Q: The target is the transcription regulator PadR N-terminal domain-containing protein from Streptosporangiaceae.

Target sequence: MSRGLRMTLATQAVLKVFLDDLSASRYGFDIAREAGLATGSLYPILARLEQAGWVESFWEDQESTELGRPRRRYYRLTEDGACQARSAIEAALRRTTPRSWFPARGSIG

Starting binder: PPAYPGMSLEEARRLIRRIIEESGDDFERAADEFERELRRRGVPLEGRFYYFDVLVEEYKRWLARRQ

Folding the sequences together gives this model.
Amino acid sequence: MSRGLRMTLATQAVLKVFLDDLSASRYGFDIAREAGLATGSLYPILARLEQAGWVESFWEDQESTELGRPRRRYYRLTEDGACQARSAIEAALRRTTPRSWFPARGSIG
Amino acid sequence: PPAYPGMSLEEARRLIRRIIEESGDDFERAADEFERELRRRGVPLEGRFYYFDVLVEEYKRWLARRQ
């Protein structure tokens, strides 16, 4: 039984990185940099997203000897995850969005 | 299999298993302790990301064994 994902600001930041380009698979360093998170904050979020089926991960195919470095693990949204992430962020923004729907200044007078 | 300064992959796997056993479902606690140890050992930034990816894989295996 999975626990529900809590849409913390950190979780939203991670999801926004993925939503910026759904076709991209991302290395954790790049996710951390773009979301502004340290490893200890990022990786619990990734684990929870993967457990929920919103994210999947895989090691790159090339061997370390071909790359000249260790293989990297890449993360991406699943199809279900992309849909769920958009809905969850939208709902979270509704909870925190000020009531005004447009900036008052510059209204047609 | 390459290793980063401060910790070999084999050392990392042993540490990971111990931390998971101690932390159980509390992955946030596990991640926090793991990061402290990686920093204490002087593992460089890229290595910390690599070993955390290993932690994610091991944690998934641990969860799968429970159900």
């Amino acid at each position: 039984m999975s626990r529900g994902l809590r849409m913390t600001l950190a979780t939203q930041a991670v999801l926004k990185v993925f939503l910026d380009d759904l076709s991209a698979s991302r290395y954790g360093f790049d996710i951390a940099r773009e979301a502004g998170l340290a490893t200890g904050s990022l990786y619990p979020i990734l684990a929870r997203l993967e457990q929920a089926g919103w994210v999947e991960s895989f090691w790159e195919d090339q061997e370390s000897t071909e790359l000249g470095r260790p293989r990297r693990r890449y993360y991406r949204l699943t199809e279900d995850g992309a849909c769920q992430a958009r809905s969850a962020i939208e709902a979270a923004l509704r909870r925190t969005t000020p009531r005004s729907w447009f900036p008052a200044r510059g209204s047609i007078g | 299999p390459p290793a980063y300064p401060g910790m070999s992959l084999e050392e990392a796997r042993r540490l990971i298993r111990r931390i998971i056993e101690e932390s159980g479902d509390d992955f946030e606690r596990a991640a926090d302790e793991f990061e402290r140890e990686l920093r204490r050992r002087g593992v460089p930034l890229e290595g910390r990301f690599y070993y955390f990816d290993v932690l994610v894989e091991e944690y998934k295996r641990w969860l799968a064994r429970r159900q």

A: All structures and binding outcomes here are predictions, with no measurements behind them.

Q: The binder's A31, in helix 2, rests against target P44. Could A to L at position 31 give a tighter hold?

A: No, the predicted hold is looser. Leucine reaches target Y43 as well as P44, but binder F27 loses both, and binder E35 loses its hydrogen bond to the target's G40 backbone. The extra bulk probably displaces its neighbours.

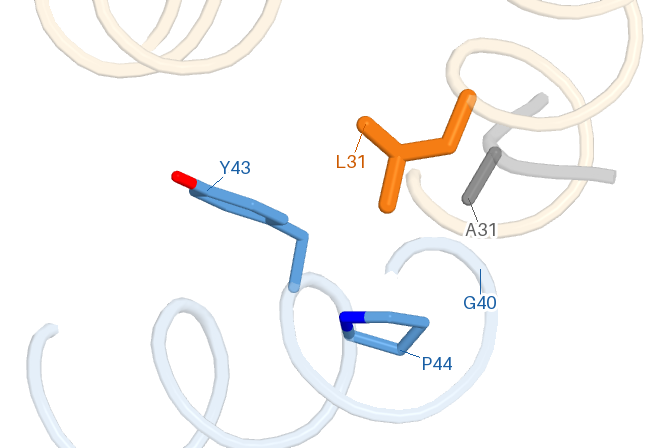
A to L at binder position 31 beside G40, Y43 and P44, with the old side chain gray, the new orange and target residues blue. These views use one predicted model apiece and draw its polar contacts as dashes; a bond that most other predictions lack is treated as absent in the text.

Q: Binder L45, in helix 3, grazes target F29. Does L to M at position 45 bind less well than the current lead?

A: No, it is predicted to bind about as well. Methionine settles against F29, apparently too modest a gain to matter. The starting design remains the lead.

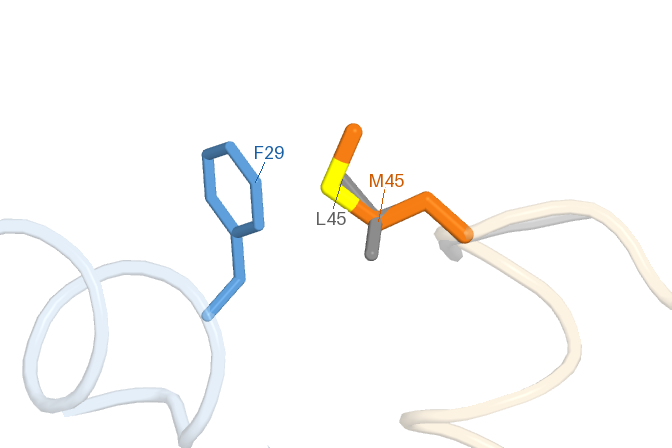
L to M at position 45, with target F29.

Q: Binder K60, in helix 3, forms a salt bridge with target E50 and lies near the positive R73. How does K to R at position 60 change predicted affinity?

A: It holds steady. Arginine keeps both the bridge and the like-charge neighbour, so the two positive side chains seem interchangeable.

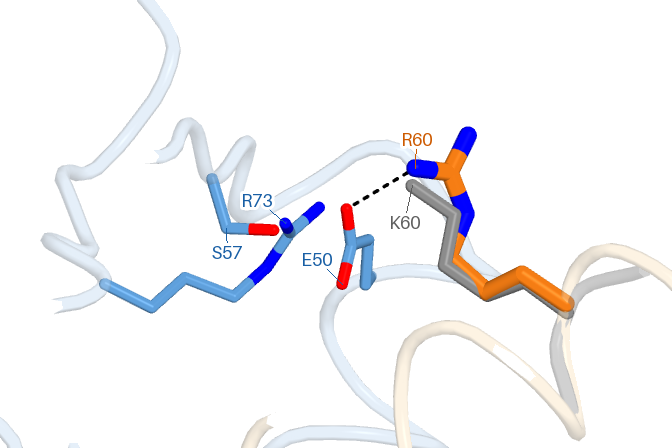
K to R at position 60, with target E50, S57 and R73.

Q: Binder loop residue P2 touches target P70. Could P to K at position 2 tighten the hold?

A: No, the modelled hold stays similar. Lysine finds no lasting partner, suggesting that the proline contact contributes little.

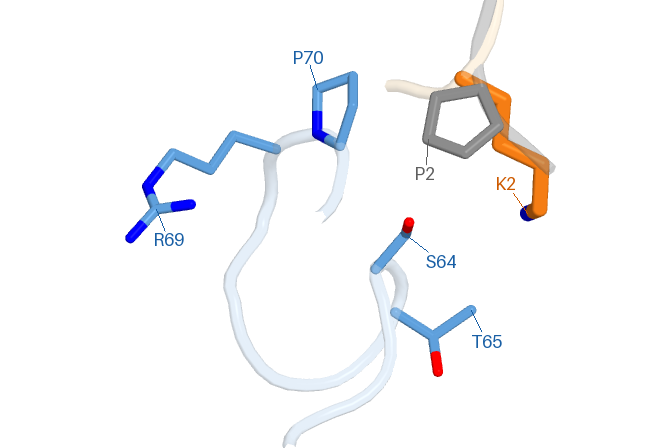
P to K at position 2, with target S64, T65, R69 and P70.

Q: Binder D32, in helix 2, has no consistent target contact. Does D to R at position 32 weaken binding?

A: No, it is predicted to bind better, and becomes the current lead. Arginine makes no consistent contact either, so the interface contacts don't explain the gain.

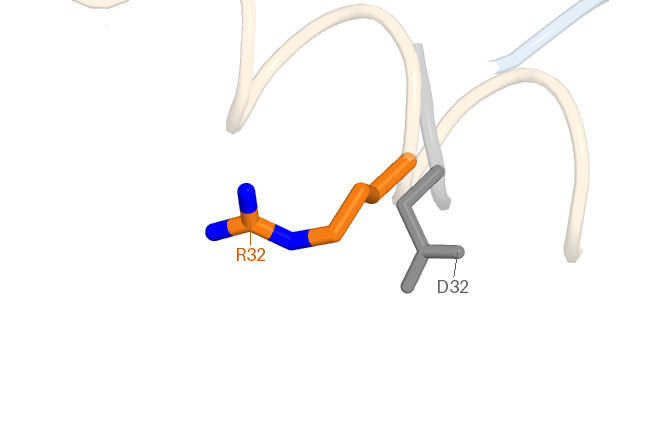
D to R at position 32, with no target residue close enough to draw.

Q: Binder K60 pairs with target E50. What does K to P at position 60 do to predicted affinity?

A: It falls. Proline loses touch with the target, although binder E35 gains contact with target G40. The missing salt bridge and proline's tendency to disrupt helices could both contribute.

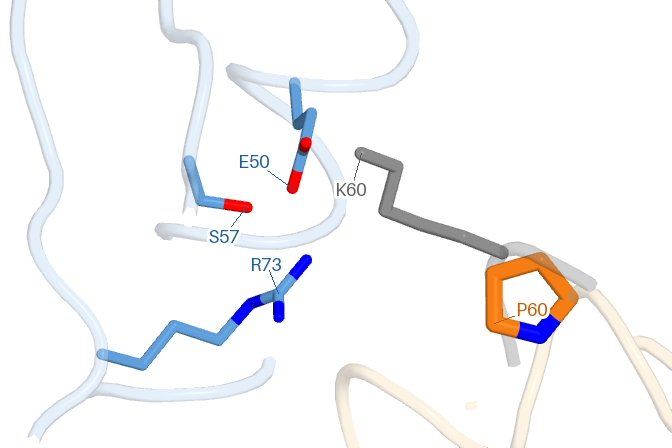
K to P at position 60, with target E50, S57 and R73.

Q: Binder A31 sits against target P44. Could A to N at position 31 strengthen the grip?

A: No, the predicted grip weakens. Asparagine touches target Y43 and P44. Binder D25 and F27 gain contacts around target R48, but binder F27 and D53 stop packing on Y43. As with leucine, a larger residue seems to shift the fit.

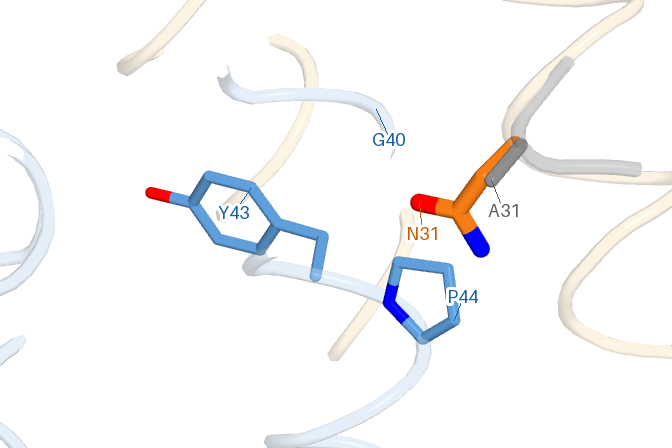
A to N at position 31, with target G40, Y43 and P44.

Q: Binder F27, in helix 2, lies over target Y43, P44 and A47 in the starting design. Does F to N at position 27 bind less well than the current lead?

A: Yes, far less well by prediction, and no reliable binding arrangement emerges. A small polar amide probably cannot replace the ring on this largely nonpolar patch.

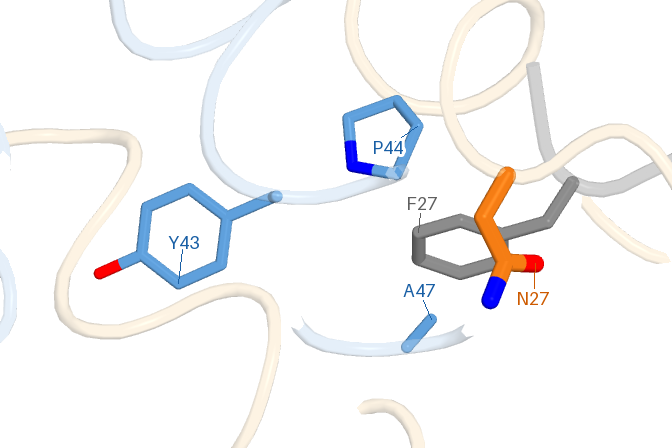
F to N at position 27, overlaid on the lead's pose, with target Y43, P44 and A47.

Q: In the current lead, binder L45 leans on target F29. Describe the predicted effect of L to I at position 45.

A: Affinity is expected to stay level. Isoleucine keeps the contact, suggesting that several hydrophobic shapes will serve.

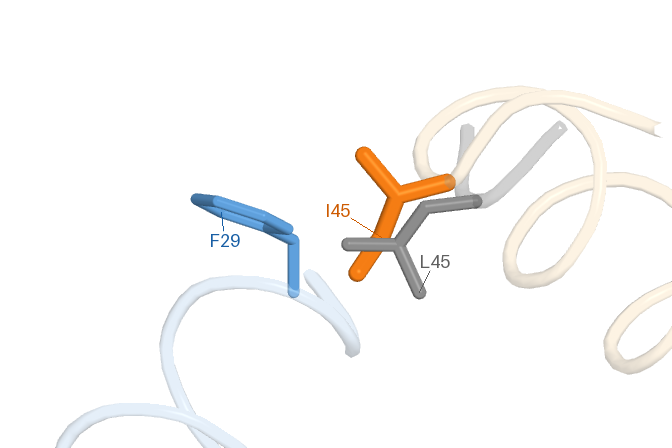
L to I at position 45, with target F29.

Q: Binder F49, in helix 3, nestles among target G28, F29, A32, T39 and Y43. Could F to M at position 49 give a tighter hold?

A: No, the predicted hold is much looser. Methionine keeps those partners except A32. Binder E57 gains a salt bridge to target R73, but binder F27 and D53 stop packing on Y43. The flexible chain may support the surrounding fit poorly.

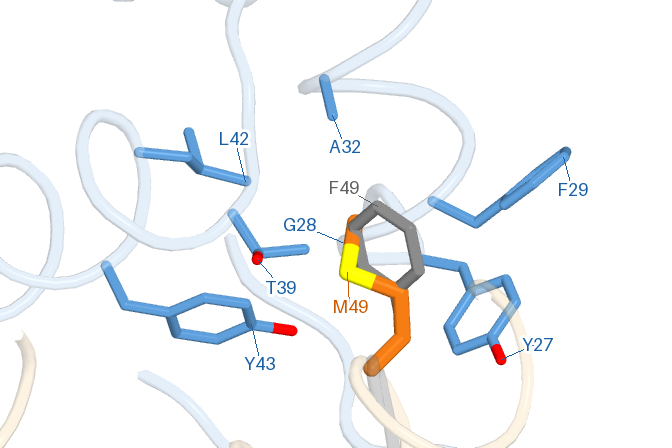
F to M at position 49, with target Y27, G28, F29, A32, T39, L42 and Y43.

Q: Starting from that same nestled phenylalanine, does F to T at position 49 bind less well?

A: No, it is predicted to bind better, and becomes the current lead, keeping R32. Threonine touches target G28, F29 and Y43, and its backbone hydrogen-bonds to Y43. Binder A31 and E35 gain packing on target G40, and E35 on T39, while binder F27, V56 and K60 give up some packing. A short side chain may allow a closer seating that the longer methionine does not.

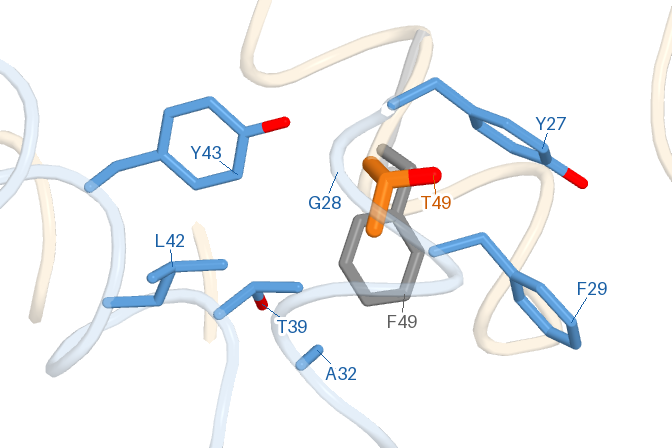
F to T at position 49, with target Y27, G28, F29, A32, T39, L42 and Y43.

Q: Binder L45 now touches target F29 and R33. How does predicted affinity respond to L to E at position 45?

A: It drops. Glutamate keeps only F29, forming no salt bridge with R33. Despite some new packing elsewhere, binder T49's hydrogen bond and some packing on target T39 and G40 disappear. A charge probably suits this aromatic neighbour less than a hydrophobic group does.

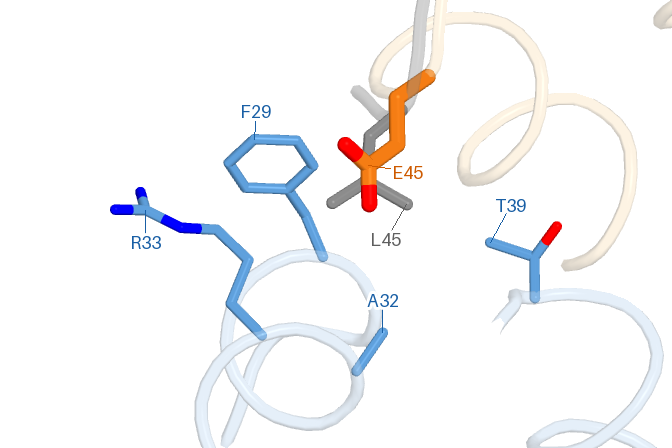
L to E at position 45, with target F29, A32, R33 and T39.

Q: Binder E46, in helix 3, touches target F29 and forms a salt bridge with R72. Could E to M at position 46 improve the hold?

A: No, the computed hold is similar, so the lead stays. Methionine lies against target Y27 and F29, while binder A31 slips off target G40. New aromatic contact may offset the lost bridge.

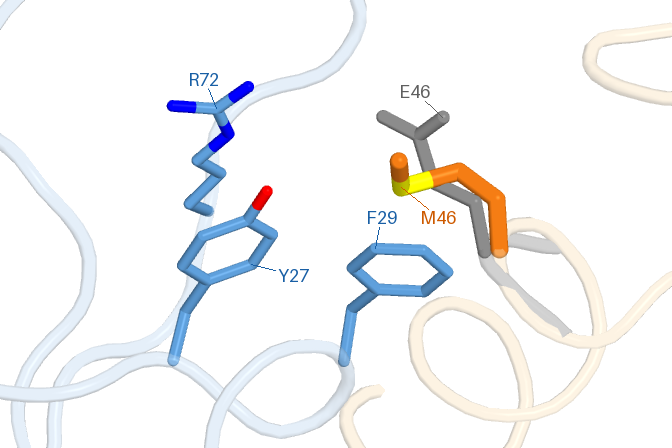
E to M at position 46, with target Y27, F29 and R72.

Q: Binder A31 now fits against target G40 and P44. Does A to D at position 31 weaken binding?

A: Yes, predicted binding is far weaker, with no dependable placement on the target. Aspartate likely adds both crowding and a poorly solvated charge to a tight spot.

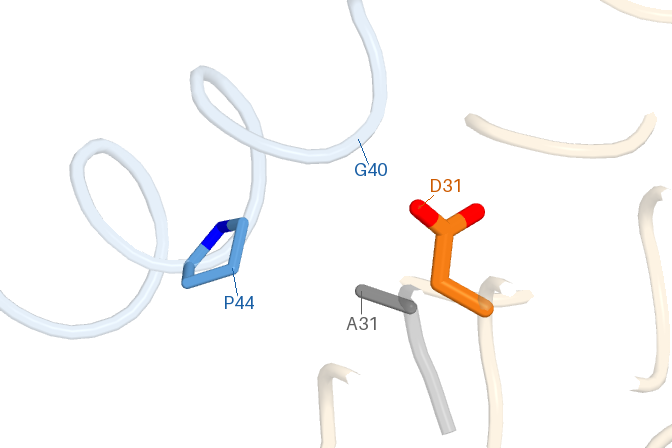
A to D at position 31, with target G40 and P44.

Q: Binder Y50, in helix 3, rests on target W59 and P70. Describe the change in predicted affinity from Y to D at position 50.

A: It falls sharply, and the binder's position becomes uncertain. Tryptophan and proline offer ring surfaces that a short, charged side chain would probably cover poorly.

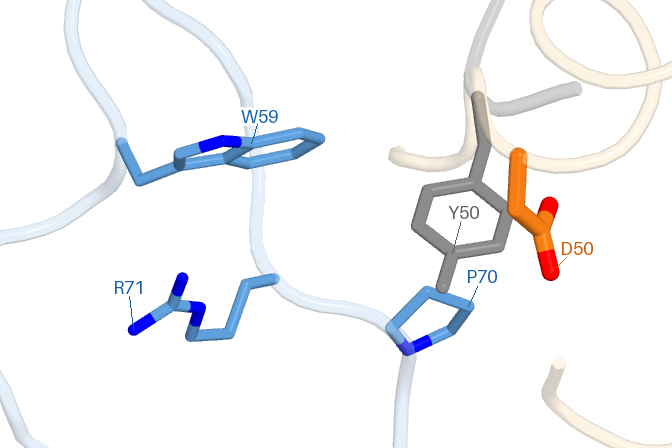
Y to D at position 50, with target W59, P70 and R71.

Q: Binder E57, in helix 3, also lies against target W59. Could E to Y at position 57 give a tighter hold?

A: No, the predicted hold loosens. Tyrosine only brushes W59, and binder T49 stops packing on target Y43. The added ring apparently cannot settle against the tryptophan.

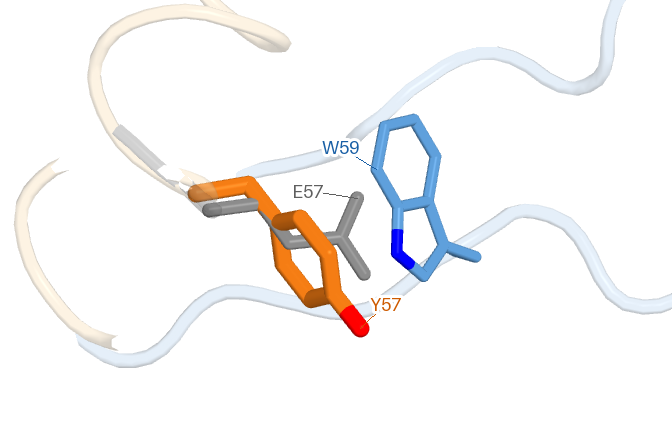
E to Y at position 57, with target W59.

Q: Which design is best overall?

A: The one combining D to R at position 32 with F to T at position 49. It is predicted to bind far better than the start, with a confidently modelled interface.

Final binder: PPAYPGMSLEEARRLIRRIIEESGDDFERAAREFERELRRRGVPLEGRTYYFDVLVEEYKRWLARRQ

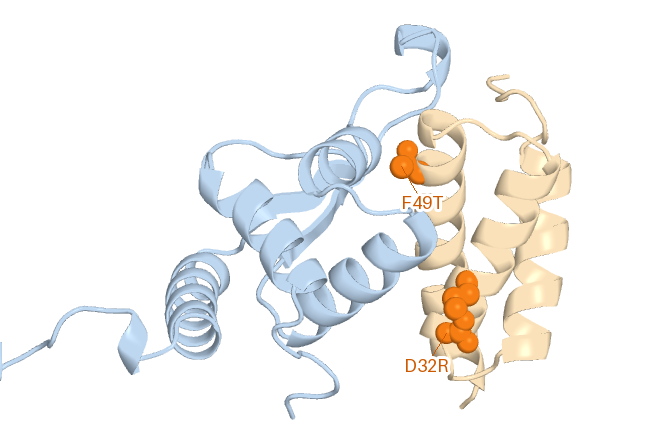
The final complex, with the target pale blue, the binder pale orange and the mutated side chains as orange spheres.

Q: What does this target want from a binder?

A: The predictions favor aromatic residues at binder positions 27 and 50, covering target P44 and A47, and W59 and P70, respectively. They favor a small alanine at 31, compact threonine at 49, a hydrophobic residue at 45, lysine or arginine at 60, and glutamate over tyrosine at 57. Arginine at 32 helps for unclear reasons, while positions 2 and 46 tolerate the changes tried.

The model also retains binder E28's salt bridge to target R48, E35's hydrogen bonds to T39 and G40, F52's packing around T39 and Y43, and D53's hydrogen bonds to Y43 and Y75, though none of these binder positions is tested by mutation. The predictions argue against bulk or charge at 31, short polar replacements at 27 and 50, glutamate at 45, methionine at 49 and proline at 60.